# Reading the interface of a minibinder against an Aeromonas epimerase/dehydratase

The binder covers a largely hydrophobic helical face near the start of the target's chain, along with neighboring loops and a stretch at the chain's far end, with charged side chains around the rim. The target is a nucleoside-diphosphate sugar epimerase/dehydratase from Aeromonas, possibly just one domain of it, and the binder has 63 residues.

Target sequence: MTHYNLFESAPCCIHLFSFLEFLREQKKIDFMPHSRLDTKGLGRKMLIFGAGEAGKKVHDILKNKYIIMAFVDNDATKHDDILNGLPIISPRTIANIDFDVIYIASQYRKEIYCQLIDDIGIEPKKLIF

Starting binder: SRSLMERKVLKLSEEQLMEVFEIYAKEKGISLKEIKFKSKDEVFDYFEKSPRIKKKIESLLNQ

The predicted pose of the binder on its target:
């Protein structure tokens, strides 16, 4: 049985994700939202992917700095709900929205990152995780 | 131990690093989402050998 290099076989989105995670680990970057944001070159219209406790915290921290348009969540049971005064929308509608950046506020950051790139076609430079 | 190039890259913001990866992708004739590599060392080695990327990184570090 061959020894399998899991990284080499991973989808391309995992390669870029893993490189960014490596740099964050080496820099000892705080997981607070504002510590990972560099707004130079990024606009001010934000979607928050994750309508849970992490997403609520991100909204509270960033609402005075960004125009947060909506929460996005894979859980269809949330899609008619309001969170922190904002709609929770389906990922299927992201392509129809004029946003600048998506903040991924979820423990499933890796999976959501790849979903946004591979399934929805969002440019990696528009994603913050 | 870290290479010199790795130390330089560690000083870049993630936005600045995306600018570098845009050049990397362009030189390879691919898009950002198509980037693949065997290891992080492969990436640092490429950055060190590419005059355009080296120049870009030095420019970003001198801002």
């Amino acid at each position: 049985m061959t020894h399998y290099n899991l990284f080499e076989s991973a989808p391309c989105c995992i390669h870029l994700f893993s490189f960014l995670e490596f740099l964050r680990e080496q820099k000892k970057i705080d997981f607070m939202p504002h510590s990972r944001l560099d707004t130079k070159g990024l606009g001010r219209k934000m979607l928050i992917f994750g309508a849970g406790e992490a997403g609520k915290k991100v909204h509270d921290i960033l609402k005075n700095k960004y125009i947060i348009m909506a929460f996005v969540d894979n859980d269809a049971t949330k899609h008619d709900d309001i969170l922190n005064g904002l709609p929770i929308i389906s990922p299927r509608t992201i392509a129809n929205i004029d946003f600048d950046v998506i903040y991924i506020a979820s423990q499933y950051r890796k999976e959501i990152y790849c979903q946004l790139i591979d399934d929805i076609g969002i440019e990696p430079k528009k994603l913050i995780f | 131990s870290r290479s010199l190039m790795e130390r330089k890259v560690l000083k870049l913001s993630e936005e600045q690093l995306m600018e570098v990866f845009e050049i990397y992708a362009k030189e390879k004739g691919i898009s950002l989402k198509e980037i693949k590599f065997k290891s992080k060392d492969e990436v640092f080695d490429y950055f060190e050998k590419s005059p355009r990327i080296k120049k870009k990184i030095e420019s970003l570090l001198n801002q």

All structures here are models, and every effect on binding is a computed estimate that no experiment has checked. Each trial mutates the best design so far, called the reference. Mutations always refer to the binder.

## Trial 1

What does M18->W/I35->P do to the starting design? Binder M18, in helix 2, lies against target L16, L20 and K125, while loop residue I35 grazes target C12 and H15.

The variant ranks far worse, and no reliable binding pose emerges. Tryptophan may be too bulky for the methionine's place, or proline may distort the loop.

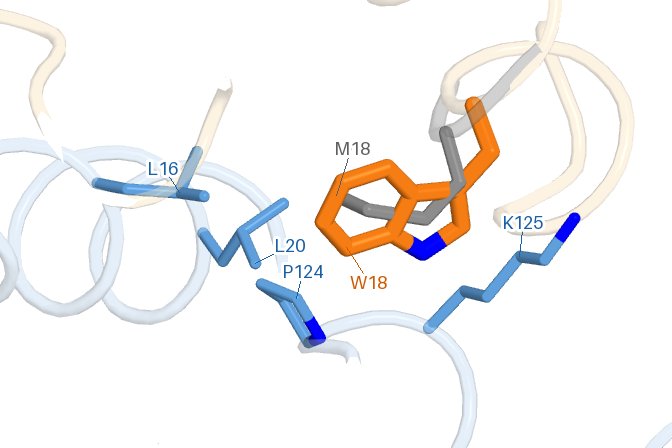
M18->W beside target L16, L20, P124 and K125, with the old side chain in gray, the new one in orange and target residues in blue. Dashes in these pictures mark polar contacts in a single prediction; the description keeps to bonds found in a majority of the models.

## Trial 2

How does M18->E/P51->D fare? It puts a charge where methionine meets target L16, L20 and K125, and replaces a helix 4 proline that has no lasting target contact.

The predicted effect is strongly negative, again without a trustworthy pose. Glutamate could in principle pair with target K125, but burying its charge beside leucines is probably costly. The proline change may also contribute.

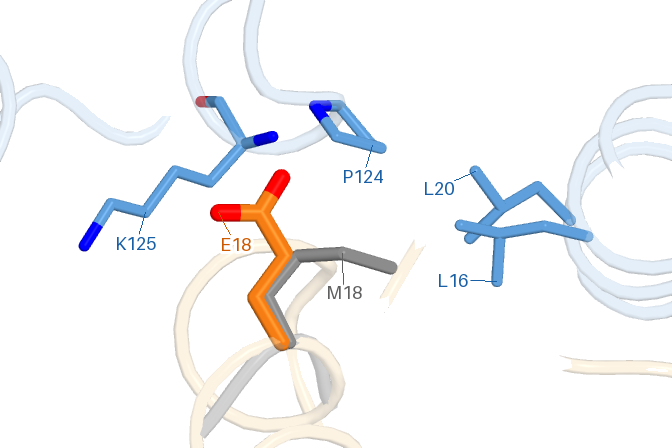
M18->E, overlaid on the earlier pose, with target L16, L20, P124 and K125.

## Trial 3

What follows from K36->R/K40->P? Binder K36, in a loop, hydrogen-bonds to the backbone of target E8 and touches C12 and H15. Binder K40, in helix 3, rests on target F19 and F22.

This design is predicted to bind more weakly. Arginine keeps the C12 and H15 contacts but loses the hydrogen bond. Proline still meets the phenylalanines, and binder L17 gains target L20. The missing bond or a stiffened backbone in helix 3 could explain the decline.

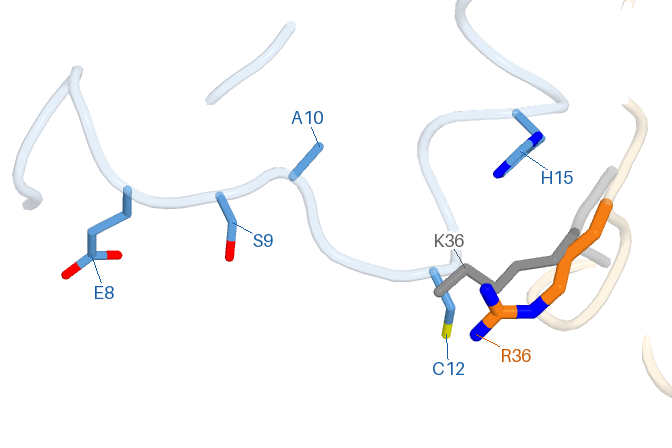
K36->R with target E8, C12 and H15.

## Trial 4

Consider E15->A/F37->M. Binder E15, in helix 2, touches target K40 and sits close to the like-charged D38. Loop residue F37 contacts target F7, H15 and F19, with a backbone hydrogen bond to H15. What is the net effect?

It ranks far worse, and the model cannot place the binder with confidence. Removing a repulsive charge seems harmless, so suspicion falls on losing the phenylalanine ring among the target's aromatics, though the two changes are not separated.

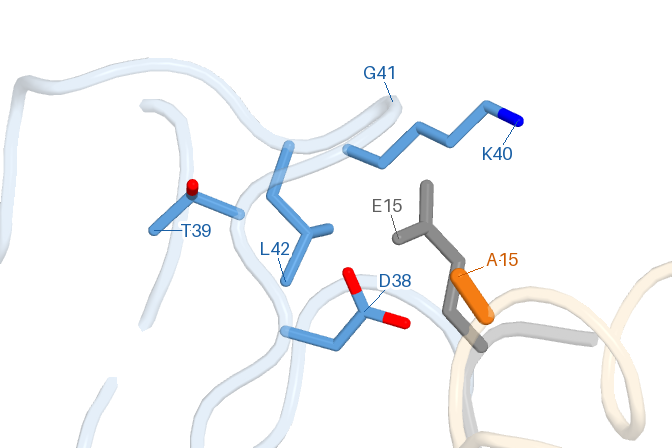
E15->A, overlaid on the earlier pose, near target D38, K40 and G41.

## Trial 5

How does V9->I/K40->L compare with the reference? Binder V9, in helix 1, touches target L23, and binder K40 lies across target F19 and F22.

The predicted effect is strongly negative, with no dependable pose to inspect. Both replacements add hydrophobic character, which evidently is not enough. Branched side chains of these shapes may fit poorly here.

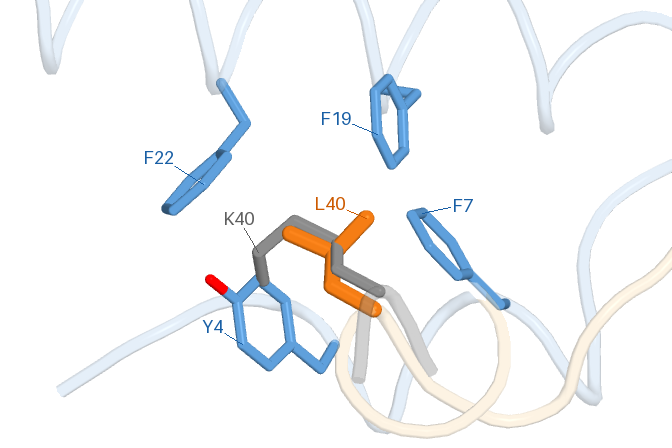
K40->L with target Y4, F7, F19 and F22.

## Trial 6

What happens with E14->H/L17->I, both in helix 2? Binder E14 forms a salt bridge with target R24, and L17 leans on target F19.

The variant is predicted to bind more tightly and becomes the reference. H14 gives up the salt bridge, settles against target L20, I128 and F129, and hydrogen-bonds to the L127 backbone. I17 now meets target L20 and L23. Elsewhere, binder R2 gains a salt bridge to target D30, M18 reaches P124 and K33 reaches C13, while K36 leaves C12. Histidine probably suits its site because its ring offers both a flat packing surface and hydrogen bonding, although isoleucine may share the credit.

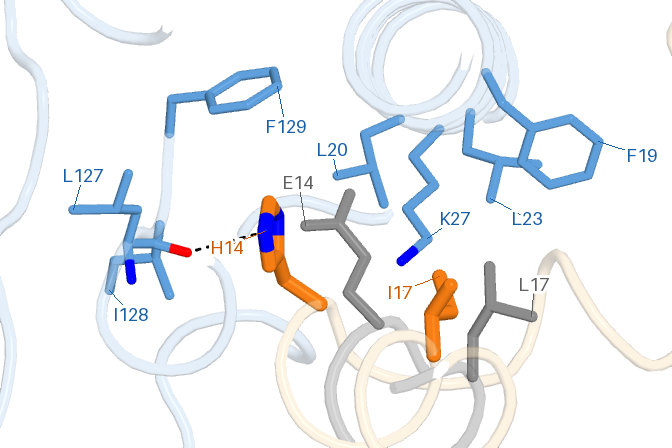
E14->H/L17->I with target F19, L20, L23, L127, I128 and F129.

## Trial 7

Where does R2->M/M18->S rank? Binder R2, near the chain's start, bonds with target Q26 and D30. M18 now touches target L16, L20, P124 and K125.

It ranks worse. Methionine at position 2 only brushes Q26, and serine at 18 retains just K125. Binder V9 and I17 pick up target F19, but other interactions go, including the H14 bond to target L127. Lost polar pairing and an underfilled hydrophobic site are both plausible causes.

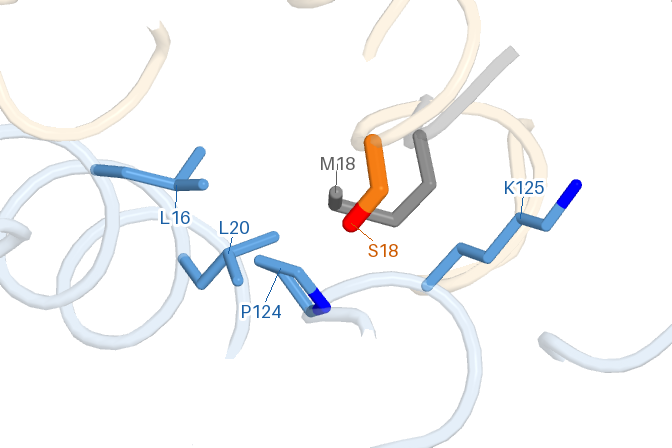
M18->S with target L16, L20, P124 and K125.

## Trial 8

What comes of L32->M/V43->T? Binder L32, in a loop, touches target P124, and V43, in helix 3, touches target F19.

Much weaker binding is predicted. The new residues keep the same partners, while binder I17 loses target L20 and M18 loses L16. These shifts hardly explain so large a drop, but threonine's hydroxyl may be unwelcome against an aromatic ring.

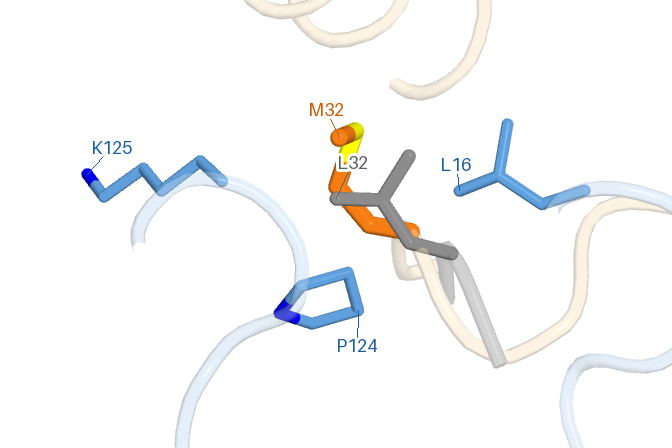
L32->M with target L16, P124 and K125.

## Trial 9

E6->K/E34->R turns two acidic residues basic. Binder E6, in helix 1, rests against target F22, and loop residue E34 has no persistent partner. Which way does the prediction move?

The predicted effect is positive, and both mutations enter the reference. K6 still touches F22, and R34 just reaches target C12. Binder K36 regains target C12 and its bond to the E8 backbone, and F37 regains F7. Meanwhile R2 loses its bonds to target Q26 and D30, and M18 leaves L16. Better seating of the binder's loop may outweigh these losses.

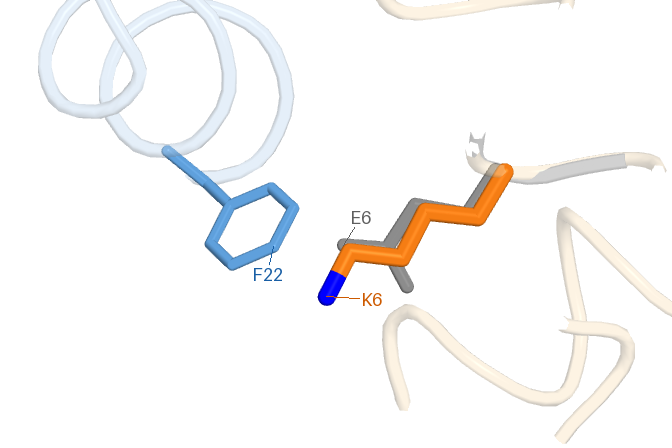
E6->K beside target F22, with the old binder overlaid on the new pose.

## Trial 10

What is the effect of K8->R/R52->K? These binder residues, in helices 1 and 4, have no regular contact with the target.

The ranking is essentially unchanged, and the reference stays. Neither replacement engages the target, as one might expect of charge-preserving swaps away from the interface.

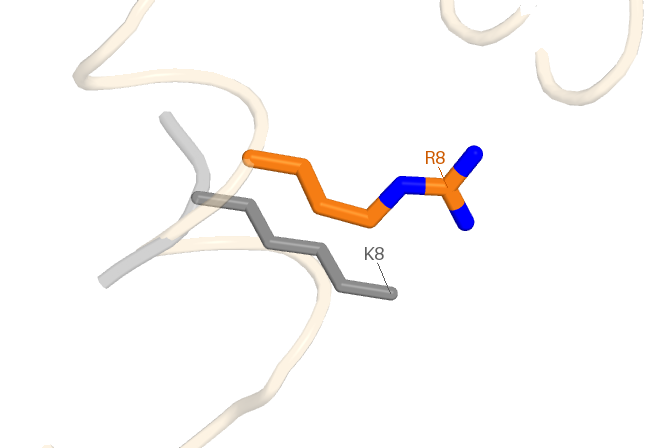
K8->R, with no target residue near enough to draw.

## Trial 11

How does M18->L/K33->V perform? Binder M18 contacts target L20, P124 and K125, and loop residue K33 contacts target I117.

This pair ranks far worse. L18 keeps L20 and K125 but misses P124. V33 touches I117 and P124 and forms a backbone hydrogen bond with target C13, yet binder K36 loses target E8 and C12, and F37 loses F7. Valine may reposition the loop, or leucine may lack methionine's reach and flexibility.

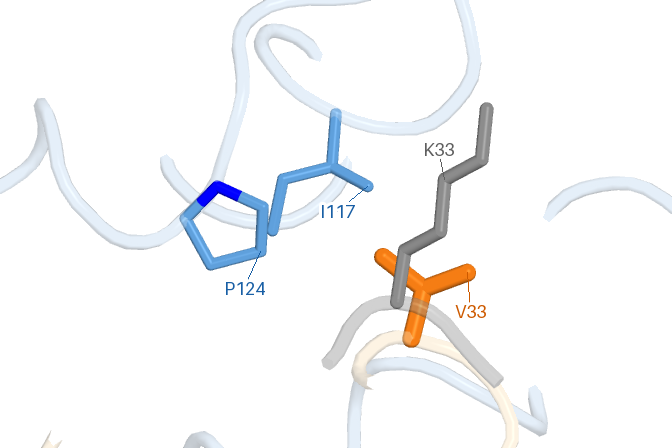
K33->V with target I117 and P124.

## Trial 12

What about K40->S/F47->W, both in helix 3? Binder K40 spans target F19 and F22, while F47 only skims F19.

The predicted effect is negative. Tryptophan makes fuller contact with F19 and serine still touches the phenylalanines, but binder F37 loses target F7. Lysine's long chain may cover these rings better than serine can, or tryptophan may crowd its neighbors.

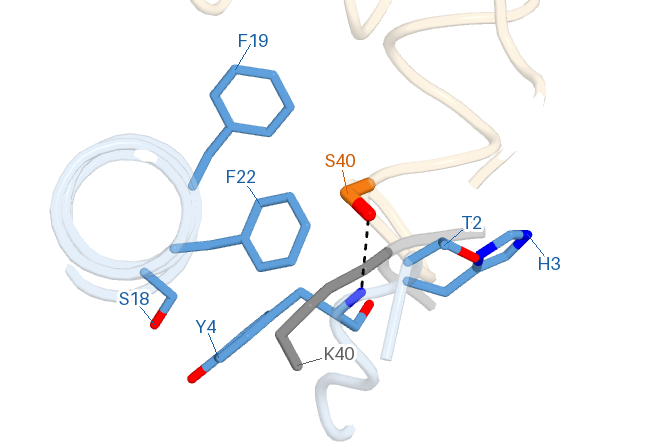
K40->S with target Y4, S18, F19 and F22.

## Trial 13

How do the loop mutations K33->A/F37->L rank? Binder K33 touches target I117, and F37 sits among target F7, H15 and F19.

They are predicted to bind much more weakly. Alanine trades I117 for P124, leucine keeps all of phenylalanine's partners, and binder M18 regains target L16. The contacts give little explanation. Still, both trials that remove the ring at position 37 fare badly, suggesting that its size or aromatic character matters.

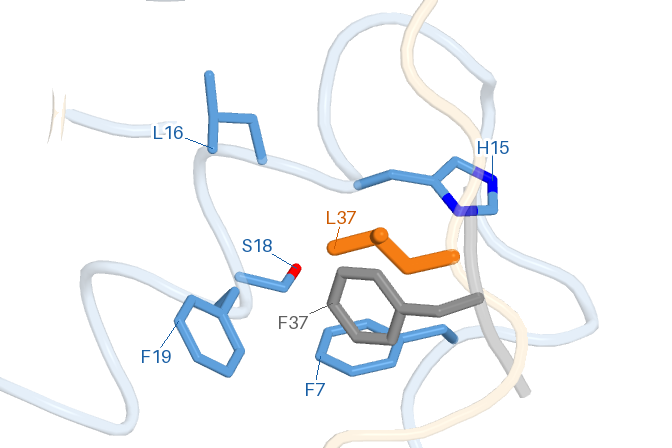
F37->L with target F7, H15 and F19.

## Trial 14

What results from K6->E/E15->L? The first restores the original residue beside target F22. The second replaces a glutamate that now only grazes target R44 and, in the starting design, lay near D38.

The variant ranks better and takes over as the reference. L15 nestles against target D38 and I128, with a backbone hydrogen bond to D38. Binder S13 also bonds to D38, and R2 recovers Q26 and D30, although K36 and F37 lose their contacts with target E8, C12 and F7. Replacing an acid with leucine plausibly lets helix 2 approach D38. Since E6 returns in a better design, R34 may have been the useful change in trial 9, but that is unproven.

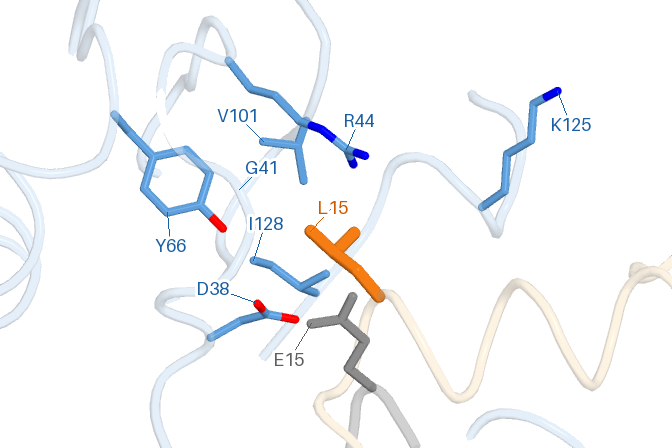
E15->L with target D38, R44, Y66, V101 and I128.

## Trial 15

What does L10->R/E22->K bring? Binder L10, in helix 1, touches target L23 and Q26. E22, in helix 2, forms a salt bridge with target K125.

The predicted effect is strongly negative. R10 keeps its neighbors and adds a bond to the L23 backbone, but K22 now faces the like-charged K125. Binder S13 and L15 lose their bonds to target D38, and R2 its bridge to D30. Turning attraction into repulsion is the likeliest cause, though arginine may contribute.

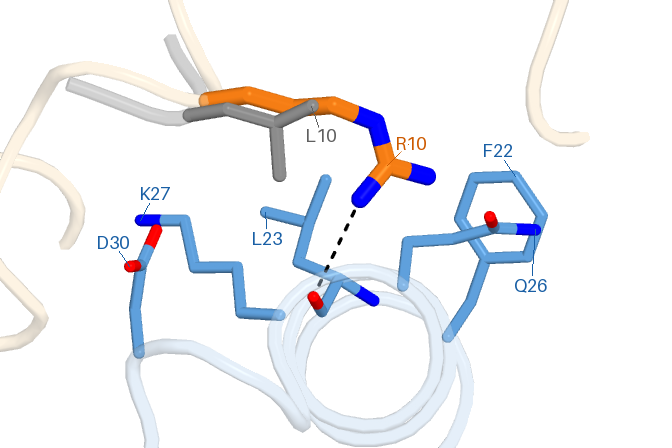
L10->R with target F22, L23, Q26 and K27.

## Trial 16

How does L10->Y/H14->Y compare? Binder L10 meets target L23 and Q26. H14 lies against target L20, D38, I128 and F129, hydrogen-bonding with D38 and the L127 backbone.

It ranks far worse. Y10 adds target F22, and Y14 bonds to the P124 and L127 backbones but leaves D38 and F129. The whole pose shifts, detaching binder R2 from target Q26 and D30, and E6 from F22. The larger rings may fit only by displacing the binder.

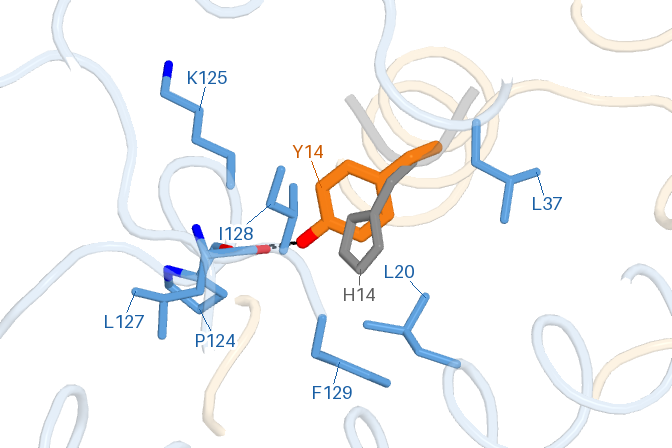
H14->Y with target L20, P124, L127, I128 and F129.

## Trial 17

What happens with H14->I/I35->F? Binder H14 both packs and hydrogen-bonds around target L20, D38 and L127 to F129, while I35 lightly touches target H15 and L16.

Binding is predicted to be weaker. I14 keeps only I128 and F129 and makes no hydrogen bonds. F35 presses more fully on H15 and L16, and the binder's loop regains target F7, E8 and C12, but binder F21, E22 and L32 lose packing against target L16, K125 and P124, respectively. As with tyrosine, the replacement probably cannot match histidine's combination of fit and polarity.

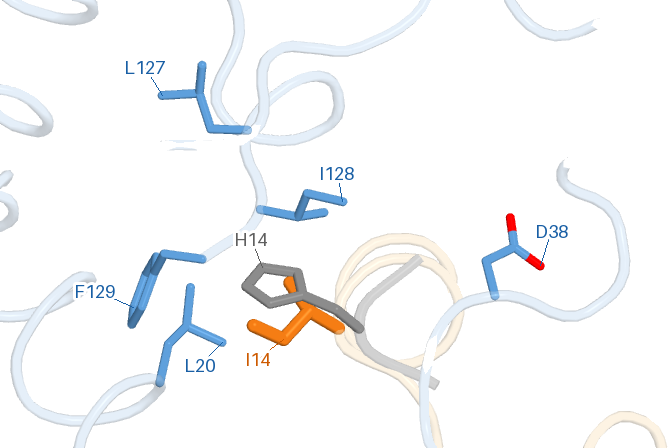
H14->I with target L20, D38, L127, I128 and F129.

## What the target wants from a binder

The best design comes from trial 14 and carries E14->H/E15->L/L17->I/E34->R. It ranks far better than the start, with a confidently predicted interface.

Final binder: SRSLMERKVLKLSHLQIMEVFEIYAKEKGISLKRIKFKSKDEVFDYFEKSPRIKKKIESLLNQ

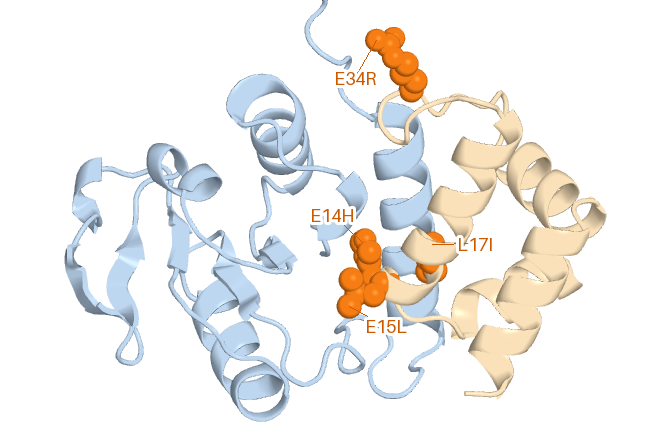
The final complex, with the target in pale blue, the binder in pale orange and the side chains that differ from the start as orange spheres.

Because the mutations came in pairs, preferences at single positions are inferences. The predictions favor broad hydrophobic cover of target L16, F19, L20, F22 and L23, supplied by binder V9, L10, I17, M18, F21, F37, V43 and F44 and by the long chain of K40. In particular, they favor methionine at binder position 18, phenylalanine at 37 and lysine at 40, since every variant replacing one of these ranks lower.

Near target D38 and L127 to F129, the models prefer histidine at binder position 14 for packing and hydrogen bonding, with a hydrophobic leucine at 15. Around the rim, they favor an acid at binder position 22 facing target K125, arginine at 2 facing Q26 and D30, and arginine at 34, which ends up against target P11.

The predictions argue against like charges beside target K125 or D38, small or polar replacements in the hydrophobic center, and larger rings at binder positions 10, 14 and 18. A new local contact counts for little when it comes with the loosening of the surrounding interface.